The target is a YbjN domain-containing protein from Actinomyces.

Target sequence (residues named without a prefix): MSTQPAVTLERVESWLTGEDLVFEHDDEGDIMVGFENCYFAFYMQAEGELLLARAYWRGRFPAEQMPELHDLADAHHQKAYGPRLSVLASQGDEGQETAILGTQMVEYVAQGRSDEQLAAFMDLVMRMNMRLFADIEERYPALVTWGDD

Starting antibody Fv (heavy chain H: and light chain L:, each numbered sequentially): VH: EVQLQESGPSLVKPSQTLSLTCSVTGDSVTSARWSWIRKFPGNKLEYMGYIRPGGSTSYHPSLKSRISITRDTSKNQYYLQLNSVTTEDTATYYCARGQLKYWGQGTSVTVSS VL: DIVLTQSPATLSVTPGDSVSLSCRASQSVYYFLHWYQQKSHESPRLLIKYISSRESGIPSRFSGSGSGTDFTLSINSVETEDFGMYFCQQFETDPSTFGGGTKLEIK

All structures and effects on binding here are a model's plausible guesses, computed rather than measured.

Round 1. H:Ser31 in CDR-H1 only grazes the target's Ser14 and Gly18. What does H:S31D do?

Prediction: Predicted binding is essentially unchanged, and the start remains the working design. Aspartate is just as peripheral, which probably explains the indifference, although L:Tyr31 loses contact with Met130.

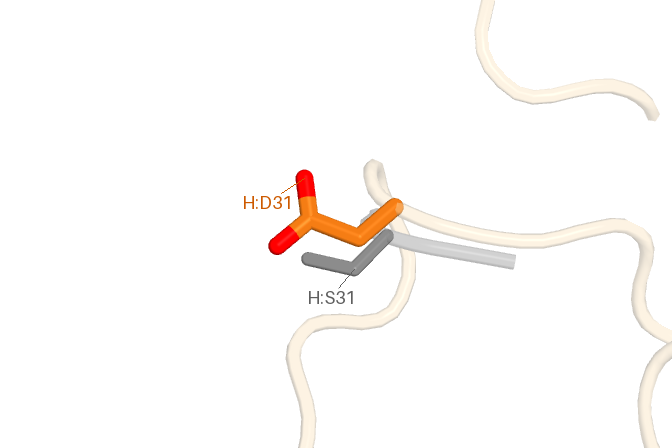
H:S31D, with the old side chain gray and the new one orange; target residues, blue in other close-ups, are too distant to appear. Each close-up shows one of several predicted models, with close polar atoms joined by dashes; a bond that most other predictions lack is treated as absent in the text.

Round 2. H:Ser31 skims the target, H:Ala32 rests on Gly18, and H:Lys101 in CDR-H3 lies against Asp20. How does H:S31D/A32H/K101Q fare?

Prediction: It scores above the start and becomes the working design. H:His32 packs against Thr17 and Gly18 and hydrogen-bonds to the Thr17 backbone, H:Gln101 stays against Asp20, and H:Asp31 remains peripheral. H:Arg33 gains a backbone hydrogen bond with Gly18, while H:Ser56, H:Arg97 and H:Gln99 each give up an interaction. Histidine's reach may help, but its contribution is not isolated.

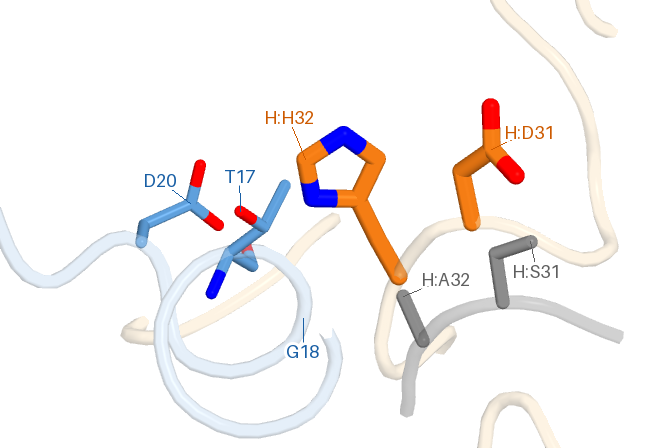
H:S31D/A32H beside target Thr17, Gly18 and Asp20.

Round 3. H:Gly54 brushes Asp115, L:Ser52 hydrogen-bonds to Glu36, and the L:Phe91 backbone bonds to Arg127. What follows from H:G54R/L:S52Q/L:F91H?

Prediction: The combination is predicted to be severely damaging and is dropped. The antibody cannot be placed reliably, so contacts identify no culprit.

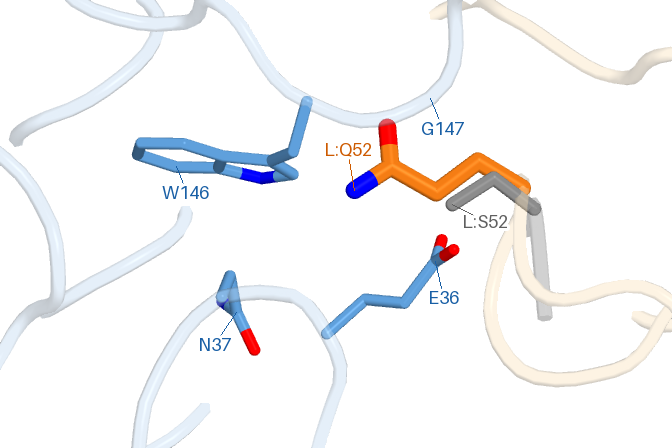
L:S52Q with target Glu36, Asn37, Trp146 and Gly147.

Round 4. H:Ser56 in CDR-H2 now has no stable partner on the target. What about H:S56N?

Prediction: Predicted binding is improved, and the edit joins the working design. The longer amide lies against Glu116, and nearby H:Arg52 gains salt bridges to Glu19 and Asp123, though L:Glu92 loses its bridge to Arg127. Asparagine may settle the loop against this acidic patch.

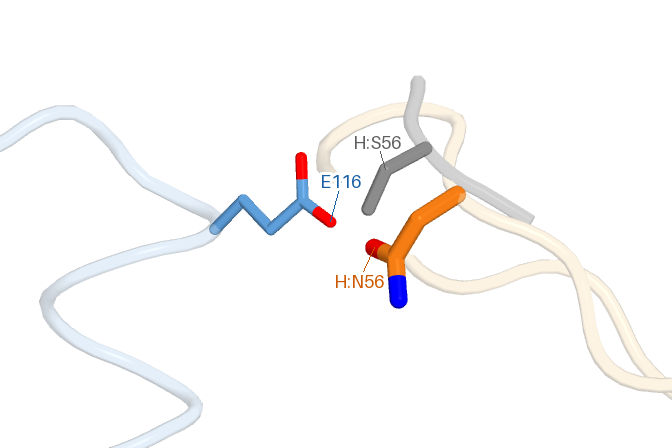
H:S56N beside target Glu116.

Round 5. H:Arg52 bridges Glu19 and Asp123, H:Asn56 touches Glu116, and L:Phe32 in CDR-L1 covers Arg127 and Met130. How does H:R52E/H:N56E/L:F32K compare?

Prediction: It scores far below the working design and is discarded. Neither glutamate holds a contact, and the antibody shifts, with L:Lys32 pairing with Asp123 and CDR-H1 losing its hold on Thr17 and Gly18. Repulsion from the acidic patch is plausible, but the edits cannot be judged separately.

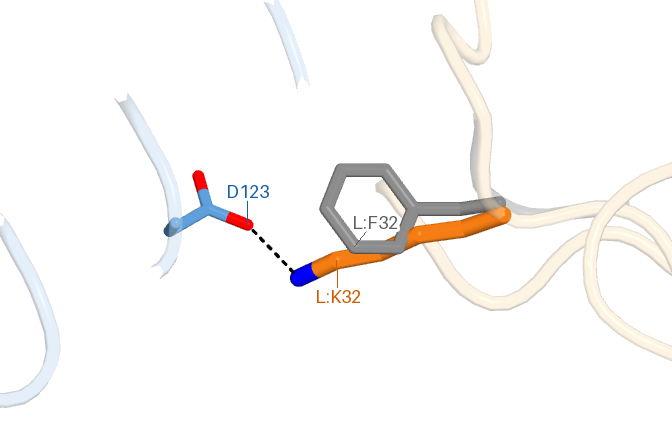
L:F32K near target Asp123, with the old binder laid onto the new pose.

Round 6. H:Pro53 in CDR-H2 scarcely reaches Gly18. What does H:P53Y change?

Prediction: By the model, this variant is less likely to bind, so proline stays. Tyrosine packs against Ser14 and Trp15 and hydrogen-bonds to the Trp15 backbone. These gains do not explain the decline; perhaps proline's rigidity shapes the loop.

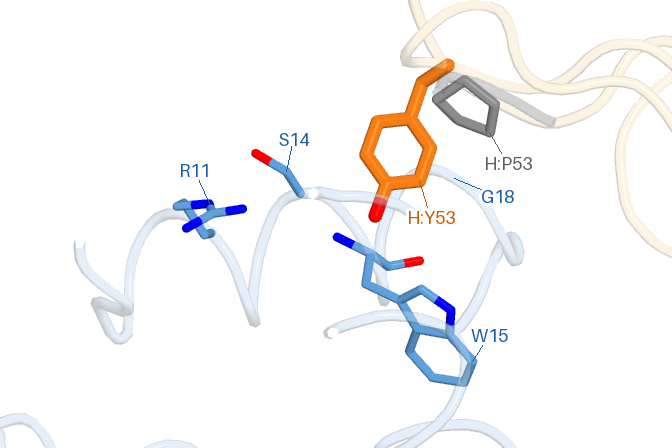
H:P53Y with target Arg11, Ser14, Trp15 and Gly18.

Round 7. L:Ser53 in CDR-L2 hydrogen-bonds to Glu36. How does L:S53H fare?

Prediction: It is inferior by the score and is not kept. Histidine finds no lasting contact, suggesting that its ring cannot offer a hydrogen bond where the small hydroxyl does.

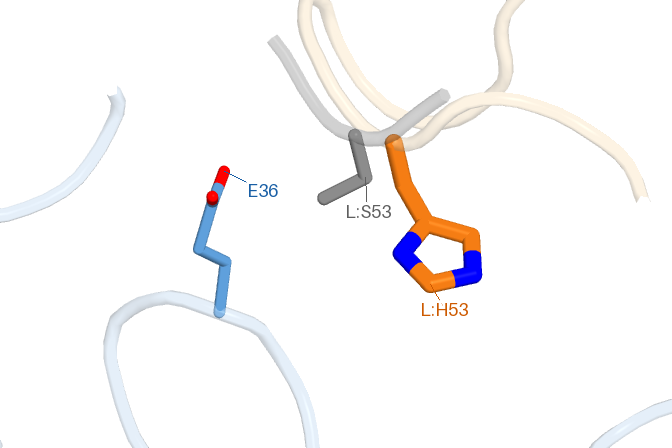
L:S53H beside target Glu36.

Round 8. L:Tyr30 in CDR-L1 lies along a target helix at Arg131, Ala134 and Asp135. What happens with L:Y30R?

Prediction: Predicted binding is sharply reduced, and tyrosine stays. No trustworthy pose emerges. Lost aromatic packing and a positive charge near Arg131 are possible causes.

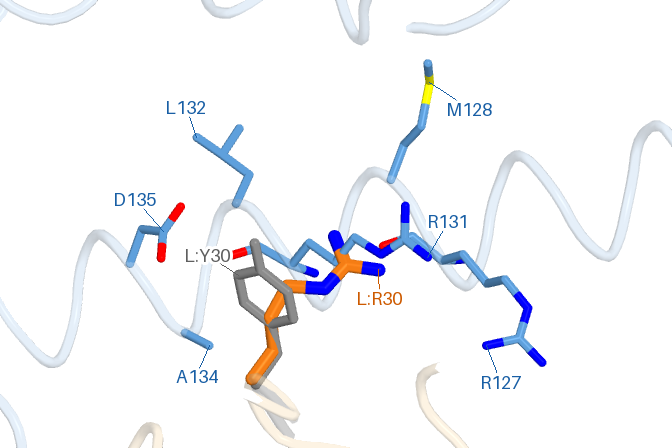
L:Y30R laid onto the earlier pose, near target Arg127, Arg131, Ala134 and Asp135.

Round 9. L:Ser52 in CDR-L2 offers a hydrogen bond to Glu36. What does L:S52Y do?

Prediction: The edit is predicted to be tolerated, with no clear gain, and is not adopted. The ring rests on Trp146 and Gly147, perhaps compensating for the lost bond.

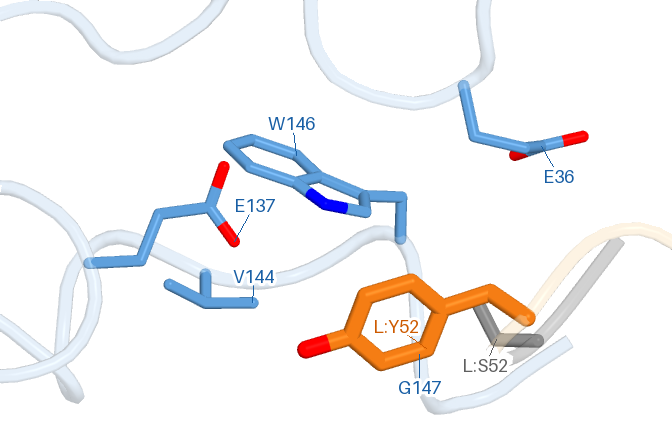
L:S52Y with target Glu36, Glu137, Val144, Trp146 and Gly147.

Round 10. L:Tyr50 in CDR-L2 sits against hydrophobic Phe35 and Met130. How does L:Y50L compare?

Prediction: It scores below the working design and is set aside. Leucine touches Phe35 but not Met130, and probably fills this surface less well than a broad ring.

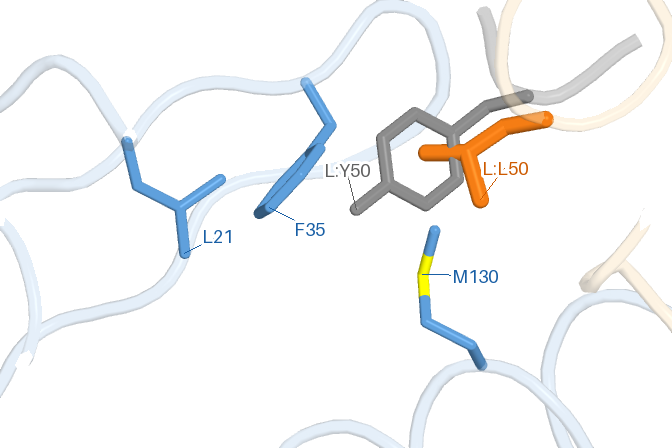
L:Y50L with target Leu21, Phe35 and Met130.

Round 11. L:Ser53 still bonds to Glu36. What about L:S53Q?

Prediction: The score is about level, so serine remains. Glutamine leans on Glu36 and hydrogen-bonds to its backbone. Set beside the histidine result, this suggests that keeping a bond to Glu36 matters more here than being small.

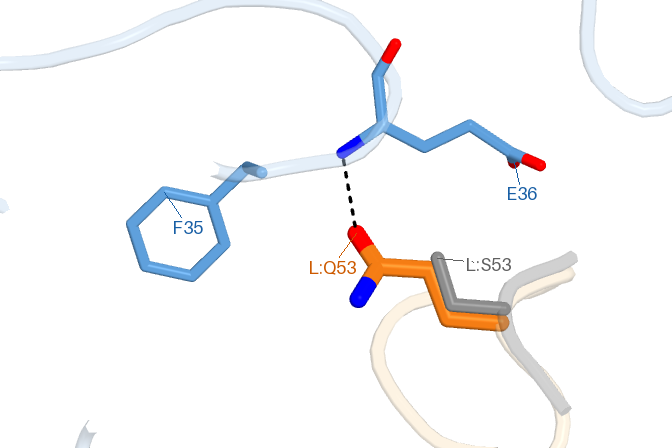
L:S53Q beside target Phe35 and Glu36.

Round 12. H:Gln99 in CDR-H3 hydrogen-bonds to the Glu19 backbone. What follows from H:Q99H?

Prediction: The model finds binding much less likely, and glutamine is retained. Histidine touches and hydrogen-bonds to Glu19, but H:Arg52 loses its salt bridge to that residue. The ring may disturb the polar network around Glu19.

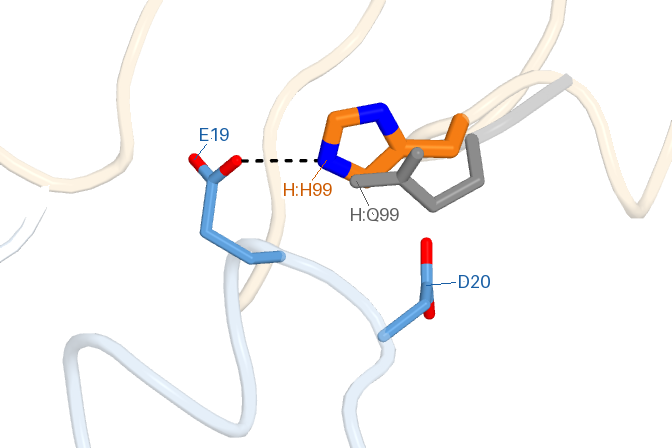
H:Q99H beside target Glu19 and Asp20.

Round 13. H:Arg33 bonds to Gly18 and pairs with Glu19, L:Phe32 covers Arg127 and Met130, and L:Arg54 bonds to the Asp149 backbone. How does H:R33Q/L:F32Y/L:R54G fare?

Prediction: It is far inferior by the score and is dropped. With no dependable pose, removal of the charge facing Glu19 is only one candidate explanation.

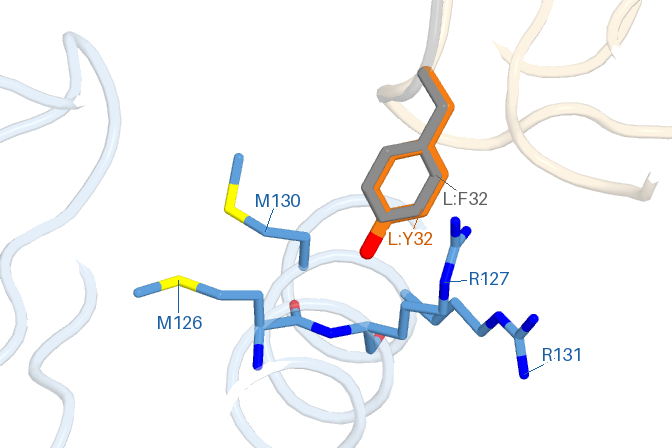
L:F32Y laid onto the earlier pose, with target Met126, Arg127, Met130 and Arg131.

Round 14. H:Arg97 forms a salt bridge with Asp20, H:Gln101 also touches Asp20, and L:Tyr50 meets Phe35 and Met130. What does H:R97Y/H:Q101D/L:Y50F do?

Prediction: Predicted binding is greatly reduced, and the working design stands. The antibody's placement is uncertain. Removing a positive charge and adding a negative one beside Asp20 could be costly, though none of these edits is tested alone.

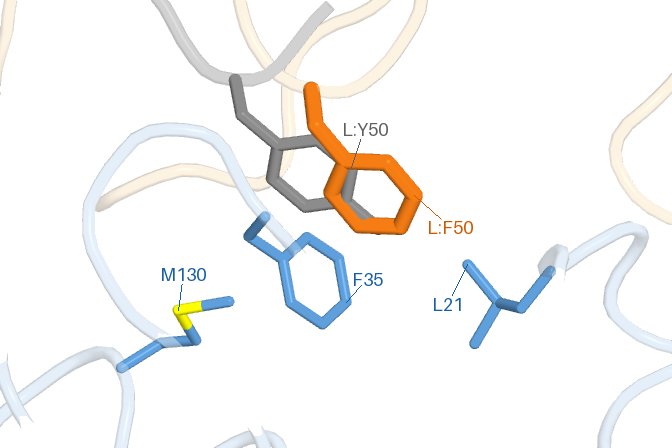
L:Y50F with target Leu21, Phe35 and Met130.

Round 15. H:Trp34 in CDR-H1 makes no consistent target contact. What happens with H:W34R?

Prediction: The edit is predicted to be advantageous and enters the working design. Arginine makes no stable contact either. Elsewhere, framework residue L:Ser67 meets Glu138 and H:His32 stops packing against Gly18. The effect may be indirect; the contacts do not clearly explain it.

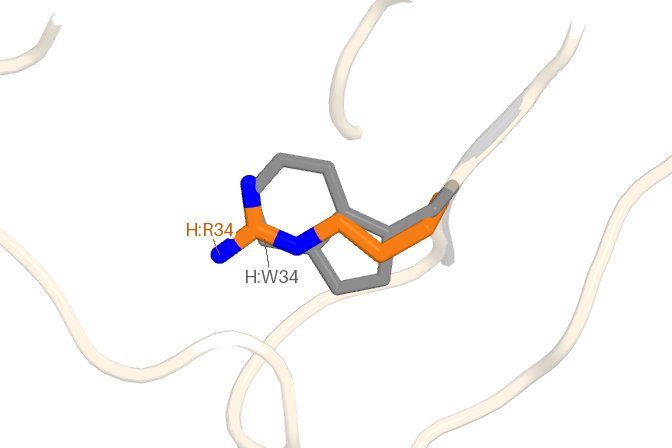
H:W34R, with no target residue near enough to draw.

Round 16. H:Gly54 in CDR-H2 lightly touches Asp115. How does H:G54R fare alone?

Prediction: It scores below the working design, so glycine stays. Arginine forms a salt bridge with Asp115, bonds to its backbone, and packs against it and Glu116. These contacts leave the loss unexplained, but the loop may need glycine's backbone freedom.

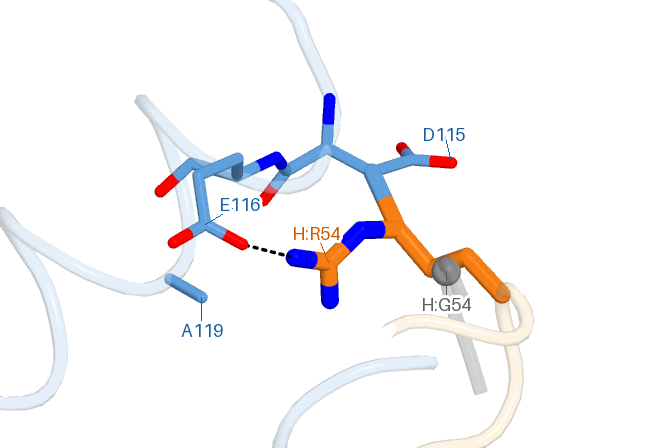
H:G54R with target Asp115, Glu116 and Ala119.

Round 17. L:Phe32 rests against Arg127 and Met130. What does L:F32L change?

Prediction: Binding is far less likely by the model, and the edit is rejected. Leucine holds no target contact, and H:Gln101 loses a hydrogen bond to Asp20. Hydrophobicity alone seems insufficient without the ring's reach and flat face.

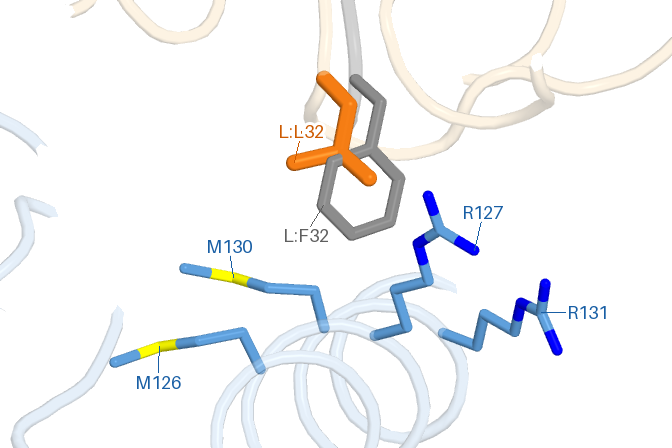
L:F32L with target Met126, Arg127, Met130 and Arg131.

The best design overall carries H:S31D/A32H/W34R/S56N/K101Q and an unchanged light chain. It scores far above the start, with moderate confidence in its predicted interface.

Final sequence: VH: EVQLQESGPSLVKPSQTLSLTCSVTGDSVTDHRRSWIRKFPGNKLEYMGYIRPGGNTSYHPSLKSRISITRDTSKNQYYLQLNSVTTEDTATYYCARGQLQYWGQGTSVTVSS VL: DIVLTQSPATLSVTPGDSVSLSCRASQSVYYFLHWYQQKSHESPRLLIKYISSRESGIPSRFSGSGSGTDFTLSINSVETEDFGMYFCQQFETDPSTFGGGTKLEIK

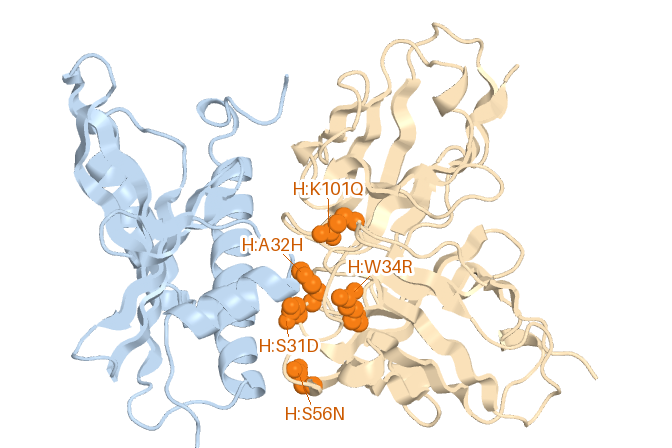
The final complex, with the target pale blue, the binder pale orange and side chains that differ from the start as orange spheres.

The predictions favor a heavy chain that meets the target's acidic residues with positive charges and hydrogen bonds: H:Arg33 and H:Arg52 at Glu19, H:Arg52 also at Asp123, and H:Arg97 at Asp20. Polar side chains complete this network, with H:His32 at Thr17 and Asp20, H:Asn56 at Glu116, H:Gln99 at the Glu19 backbone and H:Gln101 at Asp20. H:Arg34 is favored without a steady contact.

On the light chain, they favor aromatic rings: L:Tyr30 and L:Phe32 on the helix spanning Arg127 to Ala134, and L:Tyr50 on Phe35. L:Tyr31 and L:Glu92 also engage that helix, but are untested. Near Glu36 there is some latitude, as L:Ser52 can become tyrosine and L:Ser53 glutamine, though not histidine.

The predictions disfavor leucine in place of L:Phe32 or L:Tyr50, arginine at L:Tyr30, histidine at H:Gln99, and combinations that strip positive charge from the contacts with Glu19 and Asp20. They also disfavor the bulky replacements tried at H:Pro53 and H:Gly54, even though both add contacts.